# Fitting an antibody to ribonuclease P protein component 4

How does an antibody grip a surface that mixes exposed backbone, small nonpolar patches and positive charge? That was the problem posed by a site on ribonuclease P protein component 4 from Methanocorpusculum labreanum, where cysteine-bearing loops lie beside strands carrying arginine and lysine. Polar groups are costly to pull out of water unless the binder offers them new partners.

Target sequence: MAKAEKGVSAKKIAQERVDILFERAKEARDEPELSARYVSLAREMAMKQRVRLAHYHRRSFCPSCHAYFIPGTNLRVRIQHGKIIYTCGICGAVTRIPLNKKTESR

Starting antibody Fv: VH: EVQLVQSGAEVKKPGASVKVSCKASGYGFAYQFLHWVRQAPGQGLEWIGGIVGVNSKKFYRRKFQGRVTMTADTSTSTVYMELSSLRSEDTAVYYCARRERFRRALGYWGQGTLVTVSS VL: DVQVTQSPSSLSASVGDRVTITCRSSESFDEDDDDNYLSWYLHKPGKAPQLLIYEVSNRASGVPDRFSGSGSGTDFTLTISSLQPEDFATYYCQQMDNGIVTFGQGTKVEIK

In silico complex, binder last:
Amino acid sequence: MAKAEKGVSAKKIAQERVDILFERAKEARDEPELSARYVSLAREMAMKQRVRLAHYHRRSFCPSCHAYFIPGTNLRVRIQHGKIIYTCGICGAVTRIPLNKKTESR
Amino acid sequence: EVQLVQSGAEVKKPGASVKVSCKASGYGFAYQFLHWVRQAPGQGLEWIGGIVGVNSKKFYRRKFQGRVTMTADTSTSTVYMELSSLRSEDTAVYYCARRERFRRALGYWGQGTLVTVSS
Amino acid sequence: DVQVTQSPSSLSASVGDRVTITCRSSESFDEDDDDNYLSWYLHKPGKAPQLLIYEVSNRASGVPDRFSGSGSGTDFTLTISSLQPEDFATYYCQQMDNGIVTFGQGTKVEIK
């Protein structure tokens, strides 16, 4: 019978593969279609296995058009009024993130 | 520099479909968000929808949902707009257009494609 | 969906006149002062539309100084300070939000 151990193992495996897929997307940044494919696969796997995307993965692609972000090429980052503002260079979507003062400074 | 070159004029009967192409050049196709805009005689500009080059993500105006299909061919840097169940009201000049990177404006336009729908 | 409404629908003017066209957006996008999304286009029969003004007040490349844009919130204005013969055309304002594009109905500027 299906067991809790199998469900936990499947979720852990999915998380590891999601992490690998985002790493591949980063490595393929000079090939935008390939990076986008890695992002798509990671998102599909996370949804299918009900794995939550880490904060840094969610920030690595456009929430509207799903393109993988390459700062300066298809992502503009600004700091305005206590917020970090992401502007997607492809679709124009704007994401506003409150500044986190708990950045590593050491 | 950046150029959008569209396919030629079409004459169609009501009920048919039309497929208009737009070949994009310039910086990489993956970075382009291509839009389709039409103008019927005596009417203003009307946005139909758009498609993102890198992943074919589509955005359709609700009015056209169900009748329009947009596709992209990355190997030829070409986008297509297919409009089905044509009516005489679909007679228009159809433009492809592209936004400038990081701007919410359509800075680059194709030459237009006249589609005539008549019995 | 965002709606944009232009005024007037048409106007008659002479060369040298100052022309003002207004556009009202159903929604404001000025949460941060730096992000204004309204654009203006010129359109003549037989030609593709031409971008004149982007992000409220920035002239597109090659657009003469007589064209200027202003506004904030929901109310925006295109001004032609001294109308030239080539400026007789139809003008459109445009918003874009989350990949969705909306044009105003147009303002036809005709020779008097």

All structures and outcomes here were computed, and none was measured by experiment. Antibody residues are marked HC or LC for the heavy or light chain, and unmarked residues belong to the target. Numbering is sequential along each chain and follows no antibody scheme. Each mutant was compared with the parent, the best design up to that point.

Mutant 1. LC Tyr37Phe removed the hydroxyl from a CDR-L1 ring that only grazed Val94. The variant showed essentially unchanged predicted binding and was not kept. Phenylalanine found no lasting contact, suggesting that the hydroxyl had contributed little.

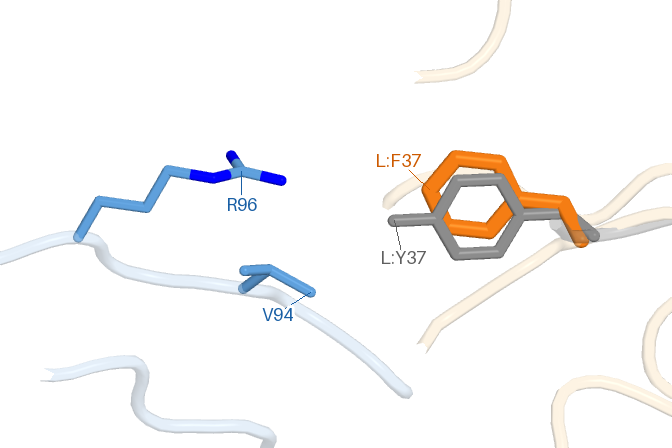
LC Tyr37Phe near target Val94 and Arg96, with the old side chain in gray, the new one in orange and target residues in blue. Throughout, dashed lines are the polar contacts of just the one model drawn; the description keeps to bonds found in a majority of the models.

Mutant 2. HC Lys57Arg replaced a CDR-H2 lysine that hydrogen-bonded to the Ser64 backbone and rested against Cys65. In the calculations, it appeared to boost binding, and this mutant became the parent. Arginine kept the hydrogen bond and lay along Ser64, Cys65 and His66. Its broad, flat guanidinium group probably covered this loop better than lysine's small tip.

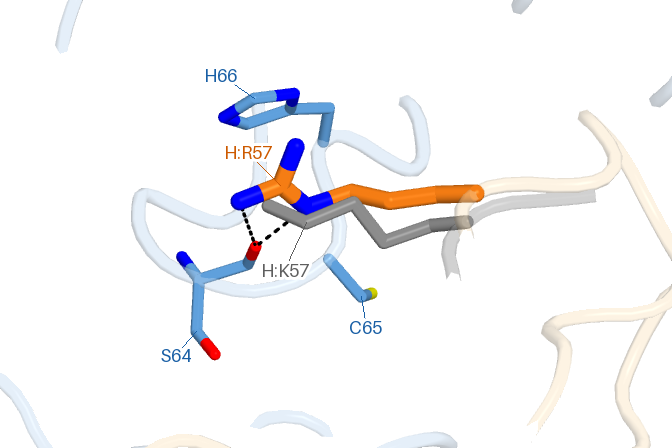
HC Lys57Arg beside target Ser64, Cys65 and His66.

Mutant 3. HC Phe102Tyr added a hydroxyl to the CDR-H3 ring nestled among Asn74, Leu75, Arg76, Cys88 and Gly89. Under this replacement, predicted affinity held steady, and the parent stayed. Tyrosine kept the packing and hydrogen-bonded to the Thr73 and Leu75 backbones, perhaps only repaying the cost of taking its hydroxyl out of water.

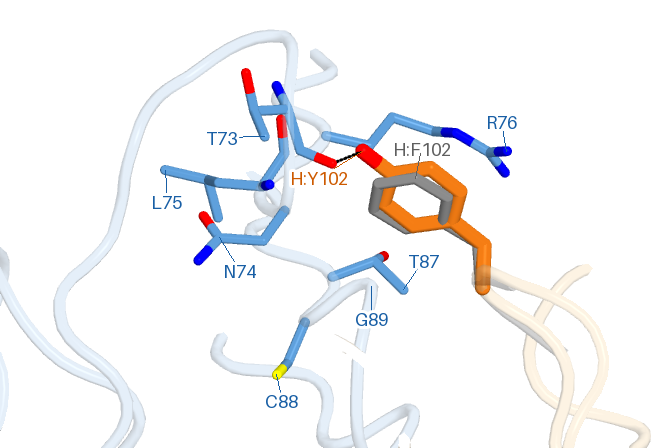
HC Phe102Tyr among target residues Thr73 to Arg76 and Thr87 to Gly89.

Mutant 4. HC Tyr31Asp/Phe33Met replaced two CDR-H1 rings, the first touching Pro32 and Thr73, the second Ile90 and Cys91. Against the parent, modelled binding was a tie, so neither was kept. Methionine took over the phenylalanine's contacts, while aspartate only skimmed the target. A new hydrogen bond from framework HC Thr74 to Glu33 may have offset the lost packing.

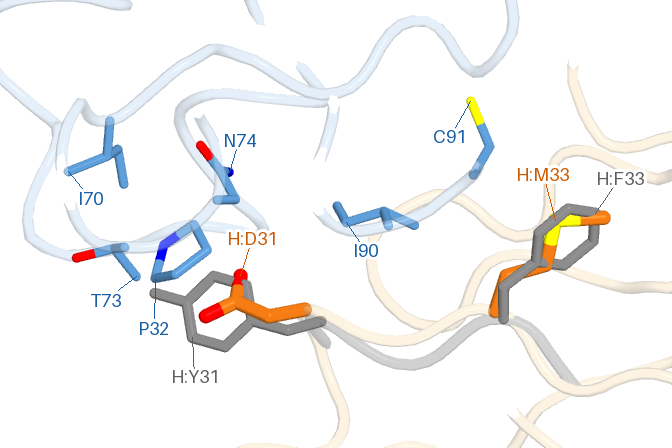
HC Tyr31Asp/Phe33Met with target Pro32, Thr73, Ile90 and Cys91.

Mutant 5. LC Asp33Tyr/Met96Leu/Asn98Ser changed a CDR-L1 aspartate with no stable partner and two CDR-L3 residues that brushed Cys91 and Ser64, respectively. The variant showed greatly reduced predicted binding and was discarded. It could not be placed reliably on the target, so no contacts explain the loss or single out a culprit.

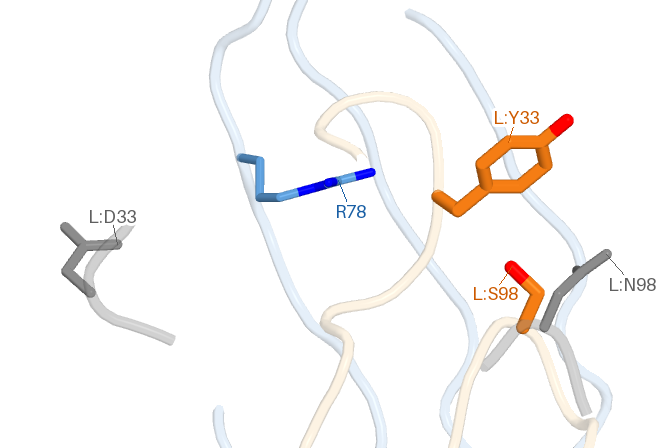
LC Asp33Tyr/Asn98Ser with target Arg78, the parent overlaid on the mutant's pose.

Mutant 6. HC Ala30Leu/Phe33Met came with LC Glu31Asp. In CDR-H1, the alanine touched Pro32 and the phenylalanine Ile90 and Cys91, while the CDR-L1 glutamate had no regular partner. The set appeared to raise computed binding slightly and was carried forward. Leucine reached both Pro32 and Glu33 on the target's helix, methionine preserved the ring's contacts, and HC Thr74 engaged Glu33. Fuller coverage of the helix may have helped, though no replacement was tested alone.

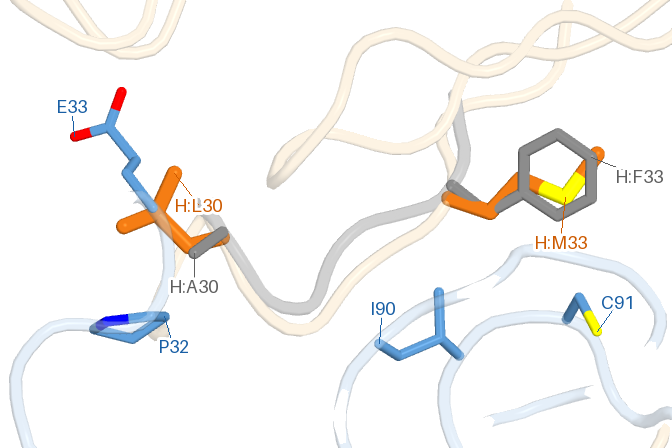
HC Ala30Leu/Phe33Met with target Pro32, Glu33, Ile90 and Cys91.

Mutant 7. HC Val54Leu/Arg99Gln/Phe102Gln altered a CDR-H2 valine lying on Pro32, Glu33 and Ala36, a CDR-H3 arginine bonded to the Gly89 and Ile90 backbones, and the ring beside Leu75 and Arg76. With these replacements, predicted affinity fell sharply, and the parent stood. No trustworthy binding geometry emerged. Losing the ring's broad packing is a plausible cause, but the other changes could be responsible too.

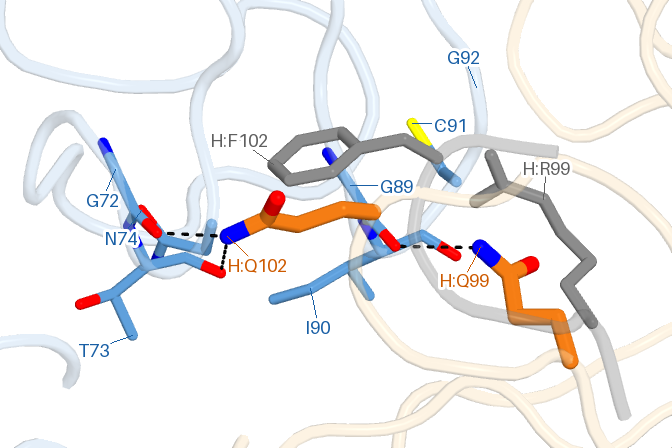
HC Arg99Gln/Phe102Gln with target residues Gly72 to Asn74 and Gly89 to Gly92.

Mutant 8. HC Arg101Lys replaced a CDR-H3 arginine bonded to the Gly72 and Thr73 backbones, while LC Ile100Pro changed a CDR-L3 residue without lasting contacts. In modelled binding, mutant and parent finished level, and the parent was retained. Lysine lost both hydrogen bonds and proline stayed off the target. Those bonds were perhaps worth little, or small gains elsewhere compensated.

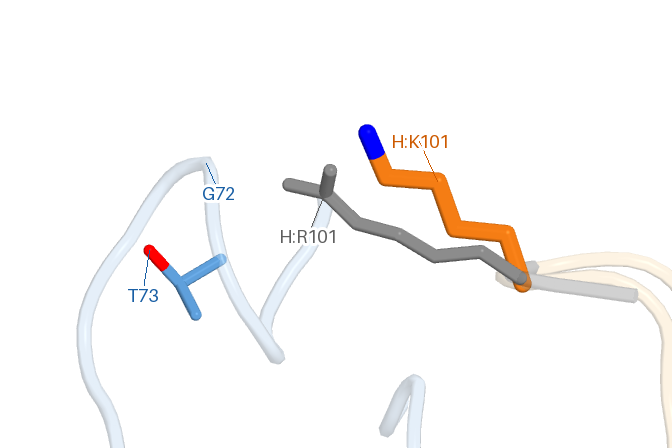
HC Arg101Lys near target Gly72 and Thr73.

Mutant 9. HC Phe102Tyr, at the ring beside Leu75, was combined with LC Asp32Glu/Asp35Asn in CDR-L1. The first aspartate made a backbone hydrogen bond to His81, and the second formed salt bridges with Arg78 and Arg96. The variant showed reduced predicted binding and was dropped. Tyrosine again added hydrogen bonds, but both LC positions lost their contacts. Since the tyrosine alone had been neutral earlier, the LC pair was the likelier cause.

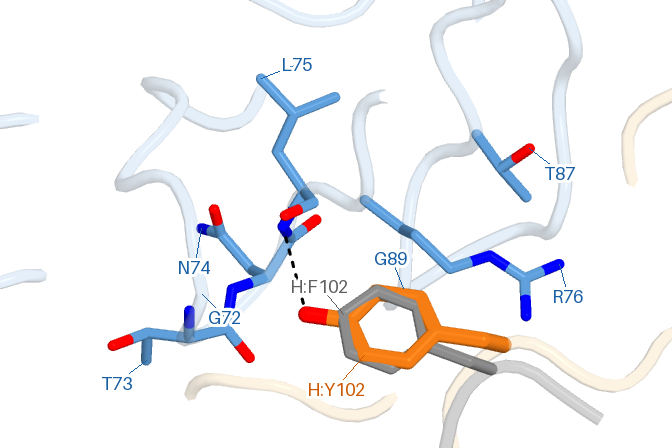
HC Phe102Tyr with target residues Gly72 to Arg76, Thr87 and Gly89.

Mutant 10. HC Gln32Met/Arg99Asn/Arg101Leu replaced a CDR-H1 glutamine that grazed Gly89 and Ile90, along with two CDR-H3 arginines bonded to backbone at Gly89 and Ile90, and at Gly72 and Thr73. By the calculations, the trio appeared to strengthen binding, making this the new parent. Asparagine kept the Ile90 hydrogen bond, leucine settled against Asn74, Gly89 and Ile90, and methionine stayed peripheral. Shedding positive charge near a basic surface may have helped, though the contributions were not separated.

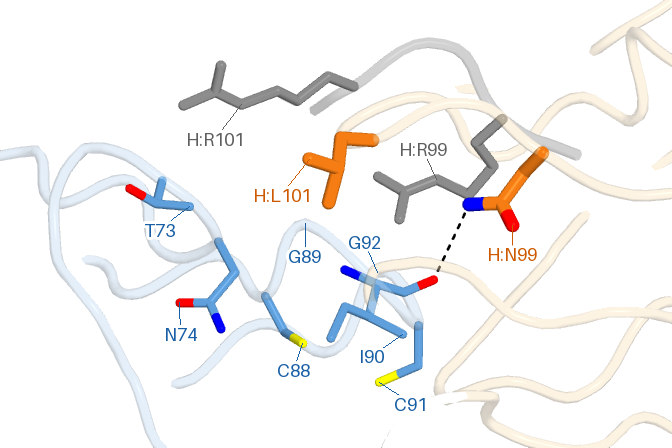
HC Arg99Asn/Arg101Leu with target Thr73, Asn74 and Cys88 to Gly92.

Mutant 11. HC Glu100Tyr, at a CDR-H3 position skimming Gly89, joined LC Asp32Gln/Asp35Gln, whose aspartates held His81 and Arg78, respectively. Under these replacements, expected affinity went down, and none was kept. Tyrosine remained marginal, and neither glutamine found a steady partner. Removing three negative charges probably weakened attraction to the target's basic strands.

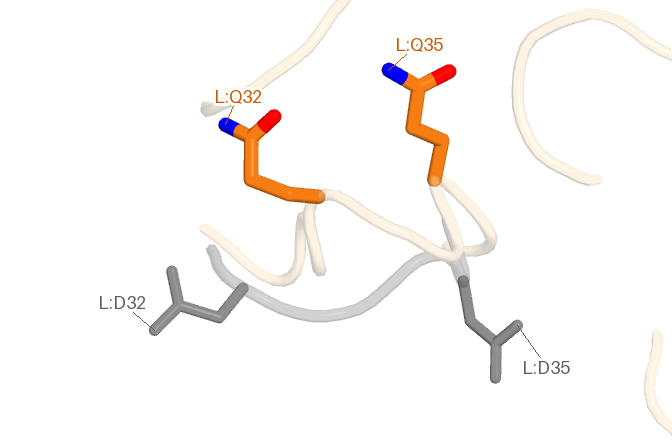
LC Asp32Gln/Asp35Gln with the parent overlaid on the mutant's pose and no target residue near enough to draw.

Mutant 12. HC Asn99Trp replaced the asparagine bonded to the Ile90 backbone, while LC Asp31Trp/Asp32His replaced one unengaged aspartate and one touching His81. In predicted binding, the advantage went to the parent, which stayed. HC Trp99 lost the hydrogen bond, LC Trp31 found no partner, and LC His32 kept only the backbone bond to His81. Excess bulk in CDR-H3 and lost negative charge in CDR-L1 were both plausible causes.

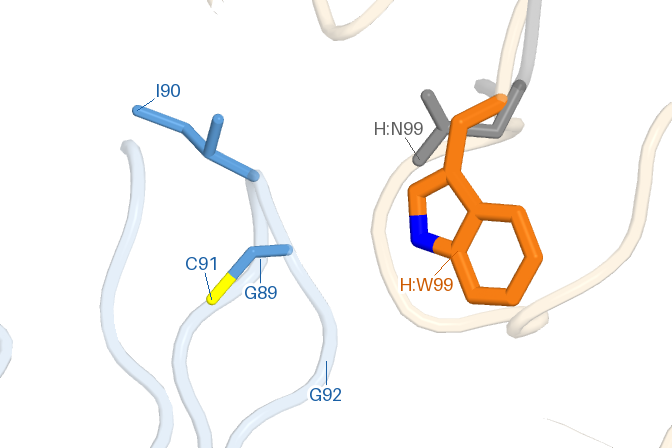
HC Asn99Trp beside target residues Gly89 to Gly92.

Mutant 13. HC Tyr31Asn removed the ring lying on Pro32 and Thr73, and LC Asp32Glu lengthened the acid beside His81. The variant showed improved predicted binding and became the parent. Asparagine made only glancing contact, but glutamate formed a salt bridge with Lys83. LC Asp31 also paired with Arg96, while LC Asp35 released Arg78. The acidic loop may have found a better fit, here retaining the full charge that it lacked in mutant 9.

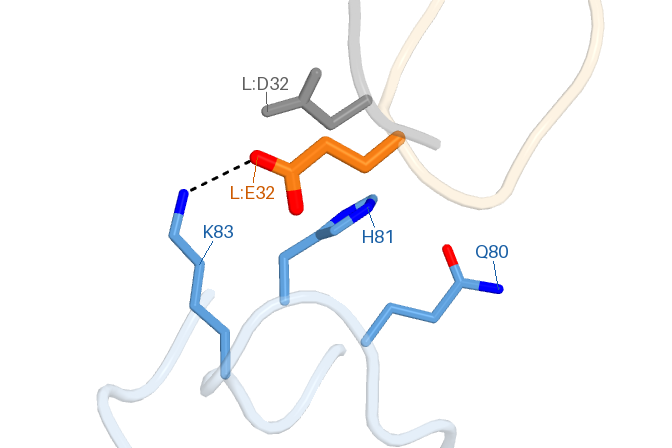
LC Asp32Glu with target Gln80, His81 and Lys83.

Mutant 14. LC Asn98Asp put a charge on a CDR-L3 residue that touched Ala93 and bonded to Ser64 through its own backbone. The replacement appeared neutral for computed binding and was not adopted. Both contacts survived, presumably because neither required the side-chain amide.

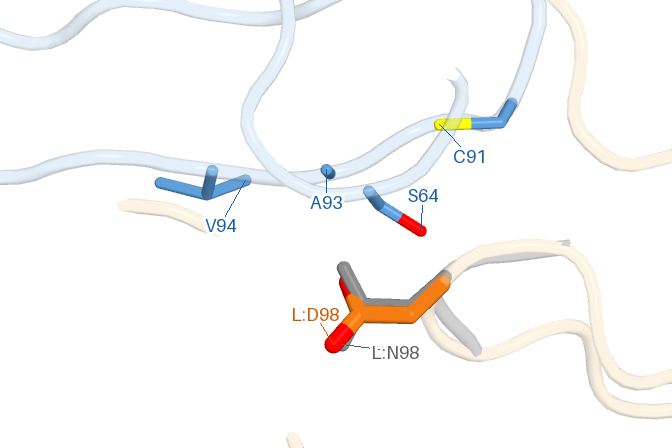
LC Asn98Asp with target Ser64, Cys91, Ala93 and Val94.

Mutant 15. HC Ala105Ser changed a CDR-H3 residue without stable contacts, and LC Asp34Gly removed a CDR-L1 acid that brushed Arg78. With this pair, predicted affinity stayed about level, and the parent remained. Neither new residue engaged the target, although LC Asp35 regained Arg78. Apparently not every acid in the loop was needed.

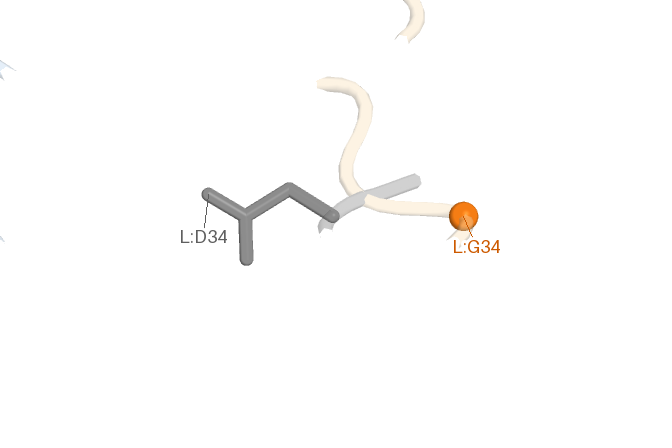
LC Asp34Gly with the parent superimposed on the mutant's pose and no target residue within drawing range.

Mutant 16. HC Leu34Met/Leu101Lys replaced a CDR-H1 leucine with no steady partner and the CDR-H3 leucine lying on Asn74, Gly89 and Ile90. Against the parent, modelled binding was a draw, and the mutant was set aside. Methionine stayed unengaged, while lysine bonded to the Gly72 backbone and touched Thr73. HC position 101 seemed able to trade packing for polar contact.

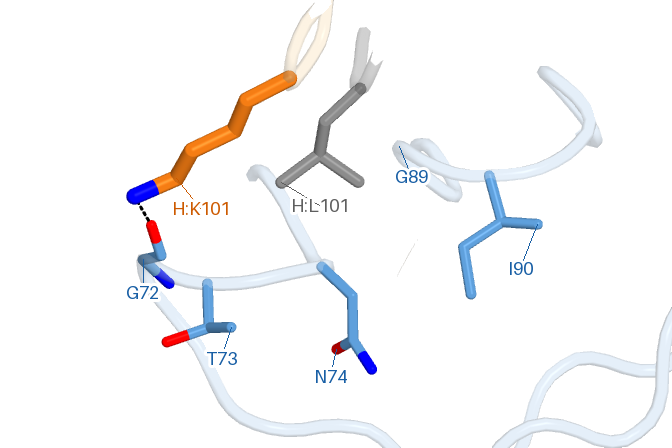
HC Leu101Lys with target residues Gly72 to Asn74, Gly89 and Ile90.

Mutant 17. HC Met32Phe/Leu101Lys/Phe102Tyr changed the methionine grazing Ile90, the same CDR-H3 leucine, and the ring spanning Thr73 to Arg76 and Gly89. The variant showed about the same predicted binding and was not kept. Phenylalanine stayed peripheral, lysine bonded to the Thr73 backbone, and tyrosine still covered Leu75, Arg76 and Gly89. Either ring seemed to suit that surface.

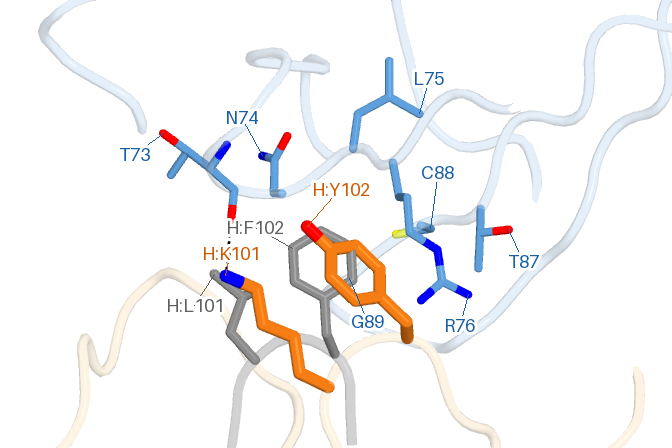
HC Leu101Lys/Phe102Tyr with target residues Thr73 to Arg76 and Thr87 to Gly89.

Mutant 18. HC Asn31Asp/Ala105Ser, at one residue skimming Asn74 and Ile90 and another lacking contacts, came with LC Asn98Gly, at the residue touching Ser64 and Ala93. The combination appeared to lift computed binding slightly and was kept. Glycine preserved the backbone bond to Ser64, the HC replacements made little or no contact, and LC Asp35 regained its salt bridge with Arg78. That bridge had also returned in mutant 15 without benefit, so the contacts do not clearly explain the gain.

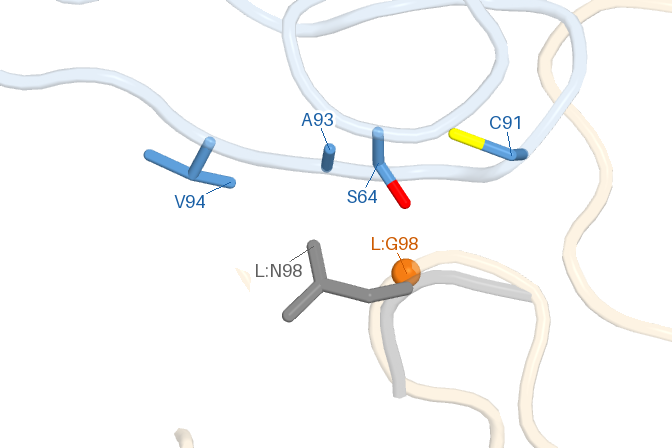
LC Asn98Gly with target Ser64, Cys91, Ala93 and Val94.

Mutant 18 was the best design overall, with predicted binding far better than at the start. It carried HC Ala30Leu/Tyr31Asp/Gln32Met/Phe33Met/Lys57Arg/Arg99Asn/Arg101Leu/Ala105Ser and LC Glu31Asp/Asp32Glu/Asn98Gly.

Final sequence: VH: EVQLVQSGAEVKKPGASVKVSCKASGYGFLDMMLHWVRQAPGQGLEWIGGIVGVNSRKFYRRKFQGRVTMTADTSTSTVYMELSSLRSEDTAVYYCARNELFRRSLGYWGQGTLVTVSS VL: DVQVTQSPSSLSASVGDRVTITCRSSESFDDEDDDNYLSWYLHKPGKAPQLLIYEVSNRASGVPDRFSGSGSGTDFTLTISSLQPEDFATYYCQQMDGGIVTFGQGTKVEIK

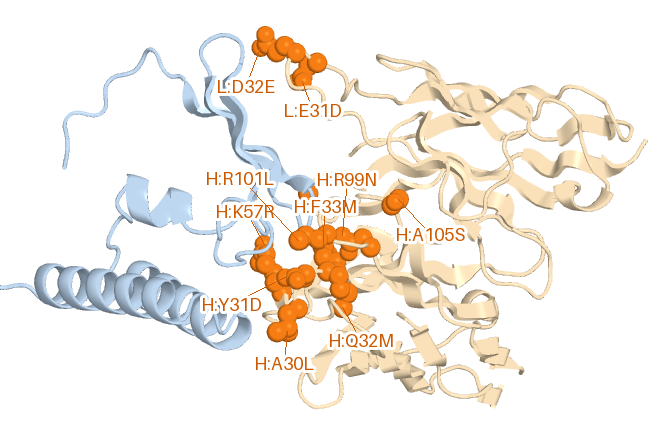
The final complex, with the target in pale blue, the antibody in pale orange and side chains that differ from the start as orange spheres.

For this target, the predictions favored a heavy chain that hydrogen-bonds to exposed loop backbone and packs closely around it. Arginine at HC 57, lying along Ser64 to His66, was the only improvement traced to a single replacement. An aromatic ring at HC 102, either phenylalanine or tyrosine, covered Leu75, Arg76 and Gly89. Favored combinations also placed a compact asparagine at HC 99 against the Ile90 backbone and leucine at HC 30 against the helix. HC 33 accepted methionine beside Cys91, and HC 101 tolerated leucine or lysine.

On the light chain, the predictions favored an acidic CDR-L1, with carboxylates at LC 31, 32, 33 and 35 facing the region of Arg78, His81, Lys83 and Arg96. LC 98 reached Ser64 through its backbone and needed no side chain for that. The changes to avoid, each seen only in combination, were neutralizing LC 32 or 35, putting bulky aromatics at LC 31, LC 33 or HC 99, and giving up the ring at HC 102.